Designing a minibinder for a probable chorismate pyruvate-lyase

How can one small protein satisfy greasy side chains, exposed backbone groups and positive charge at once? That is the problem posed by this site on a probable chorismate pyruvate-lyase from Betaproteobacteria, where strands bearing leucine, valine and glutamine lie beside a stretch of helix and loop bearing arginines.

Target sequence: MRTVKLTQLDAWQHMPPTGALRKWITDRGSLTARIDGNFADFNLVRLGQQLVVPLSDERRVLGLRRGELAVVREVVLRSGVTPLVFAHTVVNPRDLAGAWRGLSRLGARPLAEMLFHDPLISRLPIEYRKLRKGHGLLQRGGINTAAWARRSVFLKGGLPLLVTEVFLPSFTL

Starting binder, 72 residues long: SIIDKLMRIVNKIYFKLQDSLDKLSDKEKKAEGKETGDDAEMTPKAKKILKILIKIFAGIMKFLAKLKKALQ

Predicted complex (target, then binder):
């Protein structure tokens, strides 16, 4: 019967964390540009682009039915060799040929170039979550500790692109 | 496993087709400023074929994902 209350115990929320990470995780600007401006030797490692079964909380956001596949693009933002952010982008494959075709063109370029240069793209309120060890997203990133993440839904023509950014343990300023 | 290997192969093909489709869309934009009869007609045909192939390979991937789940 009723399992709705279980999702609230481990759900994405609008209340940001307190402490040193707060001003980074709540910033509505380009995280990529801010890291580039505050860390030395900024670079991006493209981990891949895959057609996969999305996580359950991602499926609902993207309007995908159970068993439907999503396109996932994953990168790590680094300072030199130090990993700072694991970025996980998910989109409905049907939108990759249309509203979100820019994603296919990025190659190794930051997603932020596409998102913040297009005035037709809007952003829903940022959601936050401290991901616990064993969470599927941490597993995809090879992350063995709890970590704060944020996610944003970007809309173009009402069609969602979901970006989740996991702030890695080495993220210190 | 053999299913994981097949899924990796299908994934590569799927994204190569998407890249080809994207490149053809760039060609269409450039052709709008030129008189190109053969290129203009060939590009819409090639684009349609790529869209069909993309759907086919997405379907294959969906089947493989379902098969992998059934074998666990």
């Amino acid at each position: 019967m009723r399992t709705v209350k279980l999702t609230q115990l481990d759900a994405w929320q609008h209340m940001p964390p307190t402490g040193a990470l707060r001003k980074w995780i709540t910033d509505r600007g380009s995280l990529t540009a801010r890291i580039d401006g505050n860390f030395a030797d900024f670079n991006l490692v493209r981990l891949g682009q895959q057609l996969v079964v999305p996580l359950s909380d991602e499926r609902r956001v993207l309007g995908l039915r159970r068993g439907e596949l999503a396109v996932v693009r994953e990168v790590v933002l680094r300072s030199g060799v130090t990993p700072l952010v694991f970025a996980h982008t998910v989109v409905n494959p049907r939108d990759l040929a249309g509203a979100w075709r820019g994603l296919s063109r990025l190659g190794a370029r930051p997603l932020a170039e596409m998102l913040f240069h297009d005035p037709l793209i809007s952003r829903l309120p940022i959601e936050y979550r401290k991901l616990r060890k064993g969470h599927g997203l941490l597993q995809r990133g090879g992350i063995n500790t709890a970590a704060w993440a944020r996610r944003s839904v970007f809309l173009k023509g009402g069609l969602p692109l979901l970006v989740t950014e996991v702030f890695l343990p080495s993220f210190t300023l | 496993s053999i299913i994981d290997k097949l899924m990796r192969i299908v994934n590569k093909i799927y994204f190569k087709l998407q890249d080809s489709l994207d490149k053809l869309s760039d060609k269409e934009k450039k052709a709008e400023g030129k008189e190109t009869g053969d290129d203009a007609e060939m590009t819409p045909k090639a684009k349609k074929i790529l869209k069909i192939l993309i759907k086919i390979f997405a379907g294959i991937m969906k089947f493989l994902a379902k098969l992998k789940k059934a074998l666990q």

All structures and outcomes here reflect a computer model's judgment of the interface, and none comes from a laboratory measurement.

At the start, Asn11, Tyr14 and Phe15 on the binder's first helix meet the target's strands. Farther along that helix, Asp22, Asp26 and Lys29 face target Arg101 and Arg105. From the second helix, Met61 and Lys62 reach target Leu69. Each mutant is made from the working design, meaning the best so far, and compared with it. Replacements carry forward only when the mutant improves on that design.

Q: Is the tyrosine 14 to leucine mutant predicted to be a stronger binder?

A: No, it is predicted to be weaker. Tyr14, on the first helix, rests against target Leu51, and with leucine there the binder has no reliable placement. Both side chains can make nonpolar contacts, so the reach or broad face of the ring probably matters. Tyrosine stays.

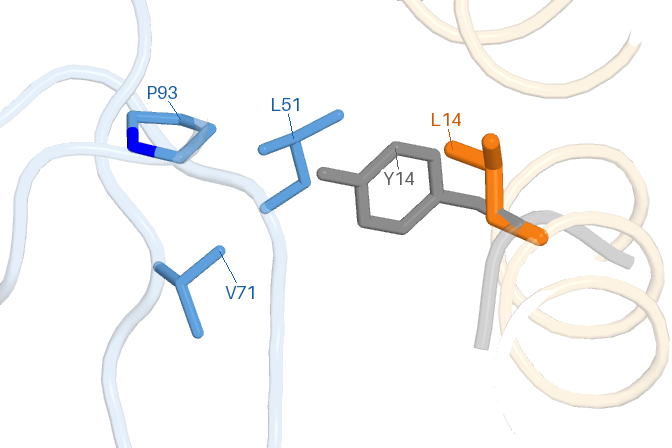
Tyrosine 14 to leucine, laid onto the earlier pose, with the old side chain gray, the new one orange, and target Leu51, Val71 and Pro93 blue. In every panel, a dashed line is a polar contact in that particular model; only those that persist from model to model count as bonds in the text.

Q: If you try aspartate 22 to serine, what outcome for binding do you anticipate?

A: The prediction is an improvement. Asp22, on the first helix, forms salt bridges with target Arg101 and Arg105. Serine instead hydrogen bonds to Arg105 through its side chain and backbone. Elsewhere, binder Phe15 gains contact with target Leu96, binder Gln18 bonds to the backbone of target Pro93, and binder Leu21 meets target Ala97. The smaller residue may let the helix settle against this stretch, outweighing the lost charge pairing. Ser22 enters the working design.

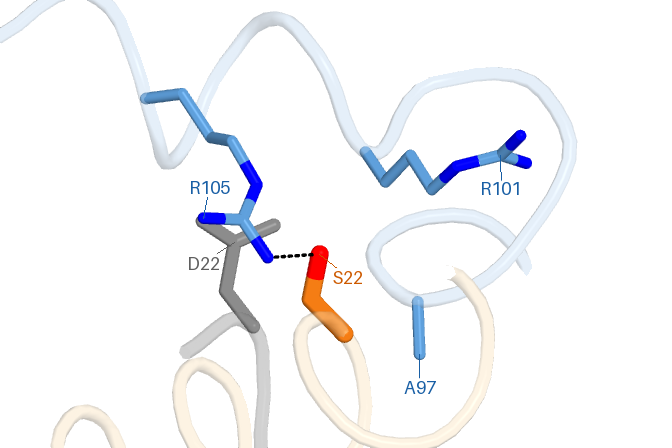
Aspartate 22 to serine, with target Ala97, Arg101 and Arg105.

Q: What is the expected binding outcome of asparagine 11 to tyrosine, relative to the working design?

A: Binding is expected to be greatly impaired. Asn11, on the first helix, hydrogen bonds to the strand backbone at target Gln49 and Leu51. A short amide suits that job because it can both donate and accept hydrogen bonds. Tyrosine presumably cannot reproduce the geometry, and the mutant yields no trustworthy complex. Asparagine stays.

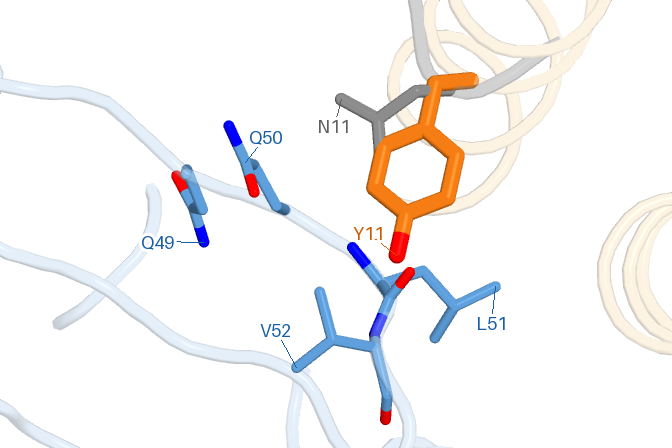
Asparagine 11 to tyrosine, laid onto the earlier pose, with target Gln49, Gln50, Leu51 and Val52.

Q: True or false: tyrosine 14 to valine, together with serine 22 to glutamine, boosts predicted affinity?

A: False; predicted affinity falls sharply. In the working design, Tyr14 lies against target Leu51 and Ser22 bonds to target Arg105, whereas the mutant's position is uncertain. Valine removes the ring, as leucine does, and glutamine lengthens a compact side chain. Either could contribute, and neither is kept.

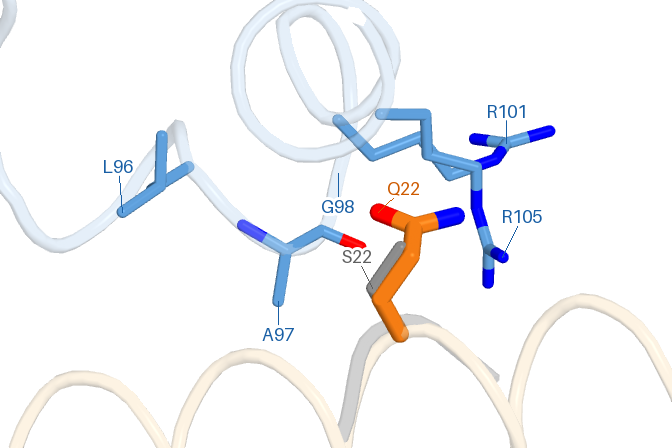
Serine 22 to glutamine, laid onto the earlier pose, with target Leu96, Ala97, Gly98, Arg101 and Arg105.

Q: Is the aspartate 19 to serine mutant modelled as a stronger binder?

A: No, it is modelled as binding about as well. Asp19, on the first helix, has no consistent partner, and serine only grazes target Ser104. Binder Ser22 trades its bonds to target Arg105 for bonding to the backbone of Arg101, while binder Phe15 loses target Leu96. These shifts bring no net benefit, so Asp19 remains.

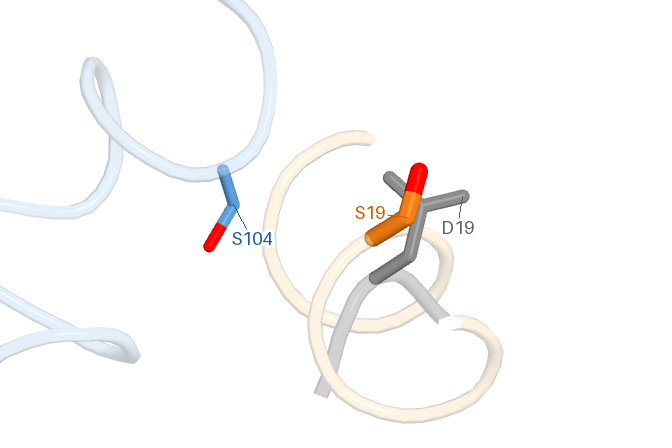
Aspartate 19 to serine, with target Ser104.

Q: What would you anticipate for binding from leucine 21 to tyrosine?

A: A decline is predicted. Either side chain at this first-helix position contacts target Ala97. With tyrosine, however, binder Gln18 loses its bond to target Pro93, the backbone of binder Ser22 releases target Arg105, and binder Lys62 comes away from target Gly67. The larger ring may nudge the binder out of its seat. Leucine stays.

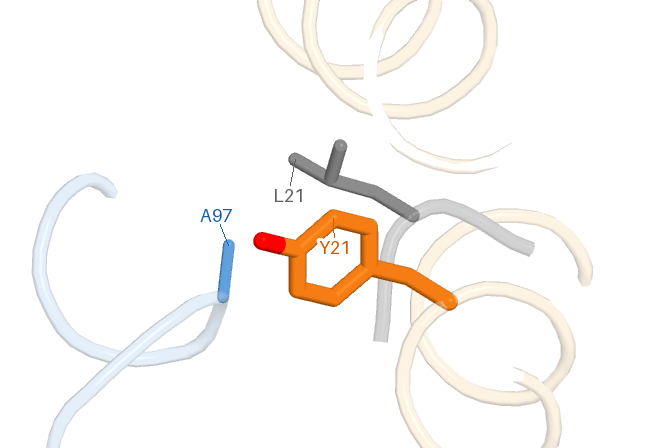
Leucine 21 to tyrosine, with target Ala97.

Q: How is glutamine 18 to leucine expected to compare with the working design?

A: Binding is expected to be impaired. Gln18, on the first helix, leans on target Leu96 while hydrogen bonding to the backbone of Pro93. Leucine preserves the nonpolar contact, but its side chain cannot make the bond. Binder Phe15 also loses target Leu96, and binder Lys62 loses its close fit with target Gly67. The amide appears to help position the helix, and it is retained.

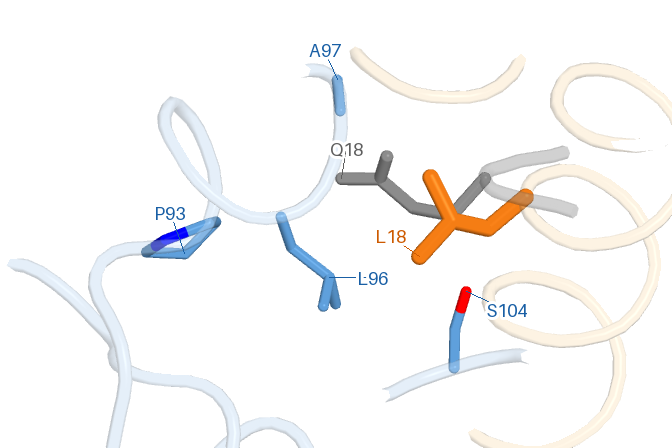
Glutamine 18 to leucine, with target Pro93, Leu96, Ala97 and Ser104.

Q: True or false: lysine 23 to glutamate, together with lysine 29 to aspartate, raises computed affinity?

A: True, computed affinity goes up. Both positions lie on the first helix. Lys29 holds a positive charge near target Arg101, and aspartate turns that encounter into a salt bridge. Lys23 brushes target Arg105, while glutamate makes no lasting contact. Binder Ser22 and Ser25 now lie against Arg101, although the Ser22 side chain loses its bond to Arg105 and binder Lys62 eases off target Gly67.

Better charge matching is a plausible explanation, but the replacements arrive together, so neither can take sole credit. Both join the working design.

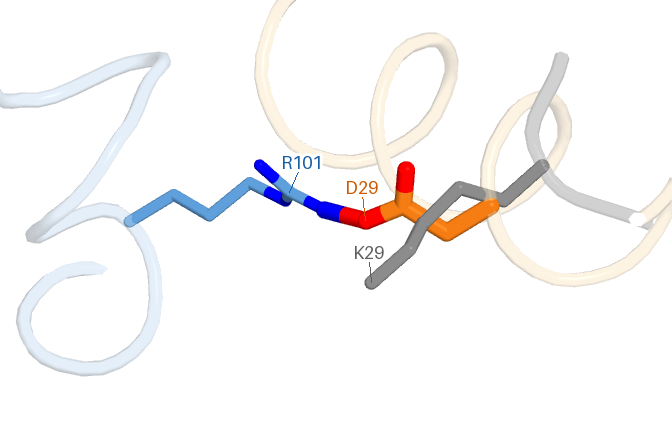
Lysine 29 to aspartate, with target Arg101.

Q: Does aspartate 29 to tryptophan give a stronger binder in the prediction?

A: No, the predicted binding is much weaker. Tryptophan cannot supply the salt bridge that Asp29 makes with target Arg101, and no dependable bound arrangement emerges. Lost charge, added bulk or both may be responsible. Aspartate stays.

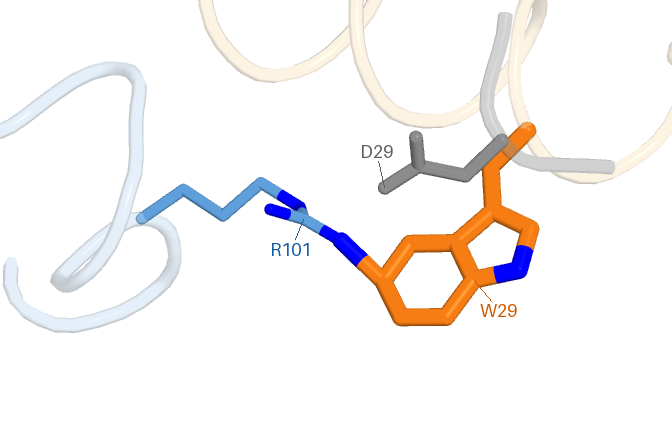
Aspartate 29 to tryptophan, with target Arg101.

Q: If you try alanine 58 to valine, what happens to binding?

A: Essentially no change is predicted. On the second helix, either residue only skims target Leu51 and Leu69. Binder Tyr14 gains target Val71, but binder Phe15 loses target Leu96 and binder Gln18 loses its bond to target Pro93. The modest extra bulk seems tolerated without being useful, and Ala58 remains.

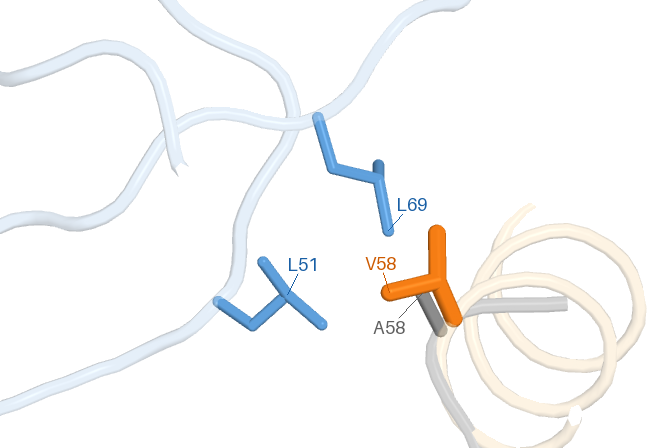
Alanine 58 to valine, with target Leu51 and Leu69.

Q: What is the expected outcome of serine 25 to asparagine, relative to the working design?

A: Binding is expected to improve. Ser25, on the first helix, hydrogen bonds to the loop backbone at target Ala97 and rests against Arg101. Asparagine keeps the bond and gives up the arginine contact. Meanwhile, binder Ser22 closes onto Ala97 and binder Lys62 returns to target Gly67. The contacts at position 25 alone do not explain the gain, though the longer amide may make its bond at a spacing that suits the rest of the binder. Asn25 carries forward.

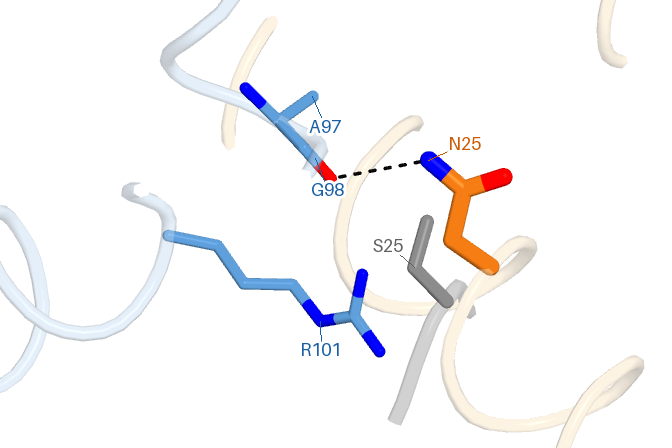
Serine 25 to asparagine, with target Ala97, Gly98 and Arg101.

Q: True or false: phenylalanine 15 to proline increases modelled affinity?

A: False; modelled affinity drops steeply. From the first helix, Phe15 spans target Gln49, Gln50, Val71 and Leu96, linking the strand and helical parts of the site. The mutant cannot be placed with confidence. Proline removes the aromatic ring and tends to disrupt helices, and both effects probably hurt. Phenylalanine stays.

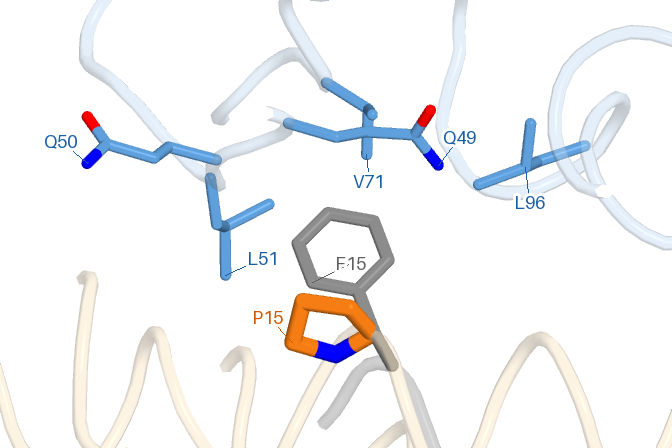
Phenylalanine 15 to proline, with target Gln49, Gln50, Leu51, Val71 and Leu96.

Q: Is a mutant combining serine 22 to tryptophan and alanine 58 to tryptophan predicted to bind more strongly?

A: No, it is predicted to bind far more weakly. Ser22 nestles against target Ala97 and Arg101, while Ala58 sits at the fringe of target Leu51 and Leu69. With a large ring on each helix, no convincing complex forms in the model. Crowding is likely, but this pair cannot show where. Neither replacement is kept.

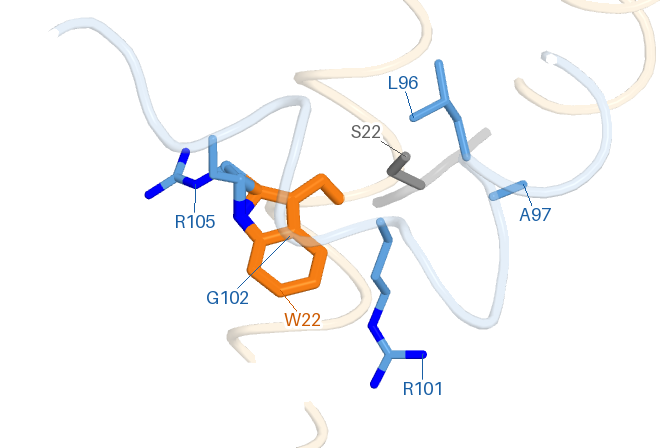
Serine 22 to tryptophan, with target Leu96, Ala97, Arg101, Gly102 and Arg105.

Q: With Glu23, Asn25 and Asp29 now in the binder, what do you anticipate from leucine 21 to tyrosine?

A: A large decline is predicted. Tyrosine again keeps leucine's contact with target Ala97, and binder Asn25 gains target Arg101. Yet binder Gln18 loses its bond to target Pro93, binder Ser22 leaves Ala97, and binder Lys62 no longer rests on target Gly67. The recurring losses suggest that the ring displaces other parts of the interface, though they do not clearly explain the greater penalty here. Leu21 remains.

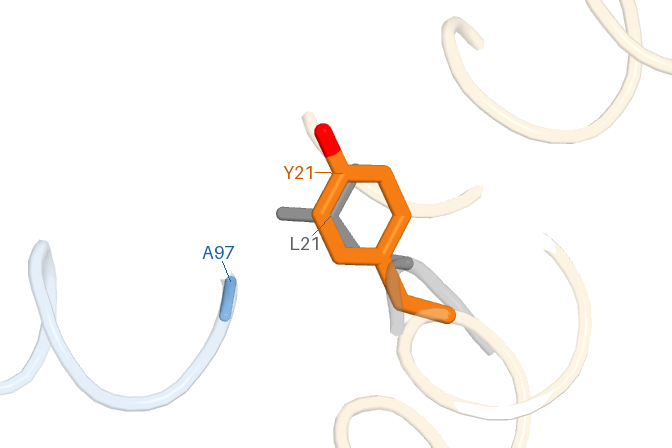
Leucine 21 to tyrosine, beside target Ala97.

Q: How is methionine 61 to valine expected to fare against the working design?

A: Binding is expected to be comparable. From the second helix, both side chains lie against target Leu51 and Leu69. This greasy patch seems to accept either a long, flexible nonpolar residue or a short, branched one. Met61 is retained.

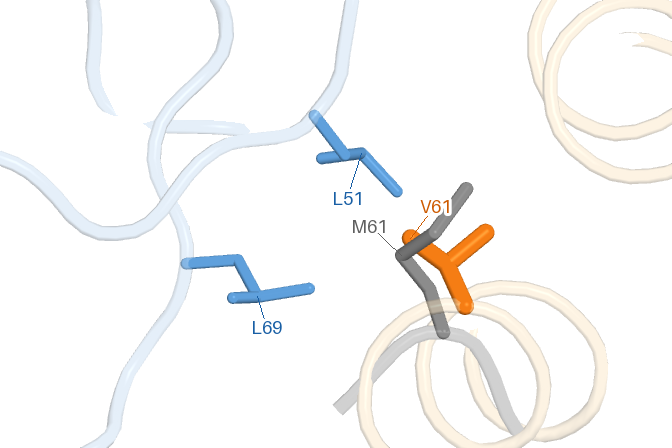
Methionine 61 to valine, with target Leu51 and Leu69.

Q: True or false: glutamate 23 to aspartate boosts predicted affinity?

A: False; predicted affinity stays about level. In the current working design, Glu23 makes only glancing contact with target Arg105, whereas aspartate forms a salt bridge with it. Binder Asp26 also settles against target Arg101, while binder Lys62 slips off target Gly67. A salt bridge exposed to water often adds little, which may be the case here. Glu23 stays.

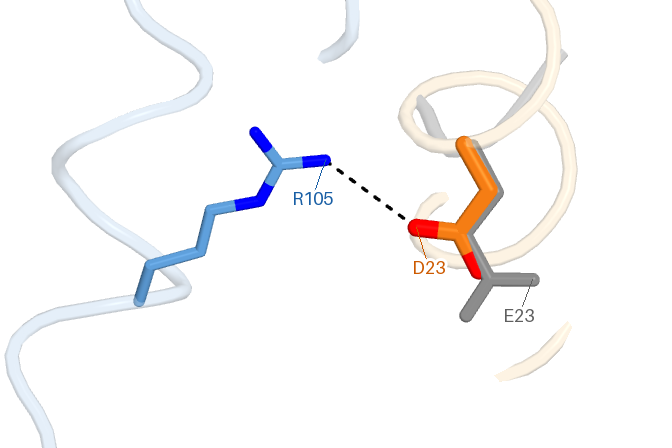
Glutamate 23 to aspartate, with target Arg105.

Q: Is the mutant with glutamine 18 to valine and aspartate 19 to asparagine computed to be a stronger binder?

A: No, it is computed to be weaker. Valine keeps contact with target Leu96 and adds Ala97, but forfeits glutamine's bond to the Pro93 backbone. Position 19 only brushes target Ser104 either way, and binder Ser22 loses Ala97. The result agrees with the leucine mutant in suggesting that the Gln18 amide matters, although Asn19 may contribute. Neither replacement carries forward.

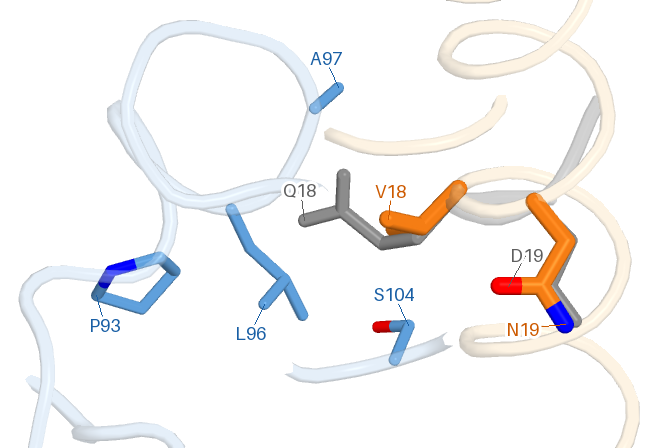
Glutamine 18 to valine and aspartate 19 to asparagine, with target Pro93, Leu96, Ala97 and Ser104.

Q: If you now try serine 22 to aspartate, what outcome do you anticipate?

A: The prediction is a decline. Ser22 fits against target Ala97 and Arg101. Aspartate lies against Arg101 and Arg105, forms a salt bridge with the latter, and bonds to the backbone of target Gly102. Binder Phe15 and Asp19 also reach target Ser104, and Asp19 meets Arg105.

However, binder Phe15, Gln18 and Leu21 lose their respective links to target Leu96, Pro93 and Ala97, the very contacts that appear when serine is first introduced. Aspartate seems to draw the helix toward the arginines at the expense of its wider fit. Serine stays.

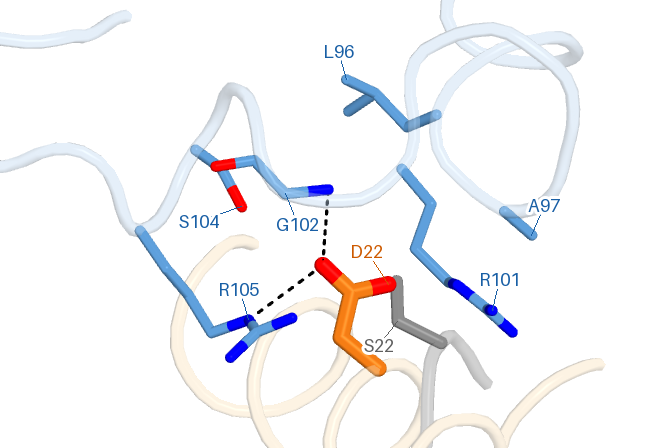
Serine 22 to aspartate, with target Leu96, Ala97, Arg101, Gly102, Ser104 and Arg105.

The best design overall carries aspartate 22 to serine, lysine 23 to glutamate, serine 25 to asparagine and lysine 29 to aspartate. It is predicted to bind far better than the starting design, and its interface is modelled with confidence.

Final binder: SIIDKLMRIVNKIYFKLQDSLSELNDKEDKAEGKETGDDAEMTPKAKKILKILIKIFAGIMKFLAKLKKALQ

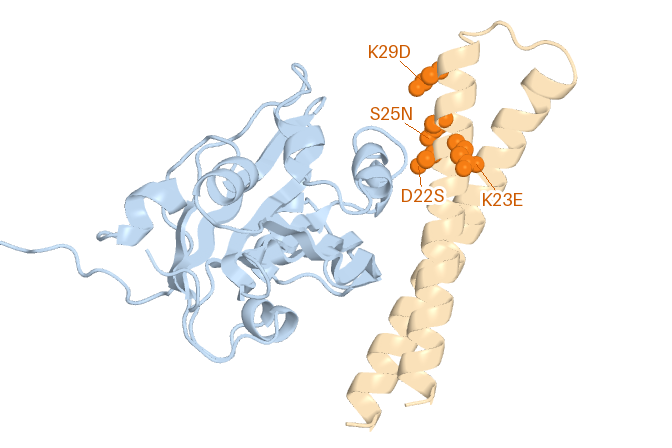
The whole final complex, with the target pale blue, the binder pale orange, and side chains that differ from the start as orange spheres.

What, then, does this target want? The predictions favor a binder whose first helix carries most of the interface. At the target's strands, they favor a short amide at binder position 11 for backbone hydrogen bonding and aromatic rings at 14 and 15. Along target Pro93 to Ala97, they favor glutamine at binder position 18, leucine at 21, a small serine at 22 and asparagine at 25.

Near target Arg101 and Arg105, the favored binder surface is acidic, with Asp26 and Asp29 making salt bridges and either glutamate or aspartate at 23. The second helix adds a nonpolar residue at 61, where methionine and valine serve about equally, and Lys62 against the target loop at Gly67. The roles of binder Asp26 and Lys62 rest on modelled contacts alone, since neither is varied.

The predictions argue against trading the ring at binder position 14 for a smaller aliphatic group, putting proline at 15, or making 18 purely nonpolar. They also disfavor the large aromatics tried at 11, 21 and 29, and paired tryptophans at 22 and 58. Above all, they favor charge matching only where it preserves the fit of the helix: at position 22, a neutral serine does better than an aspartate with a salt bridge.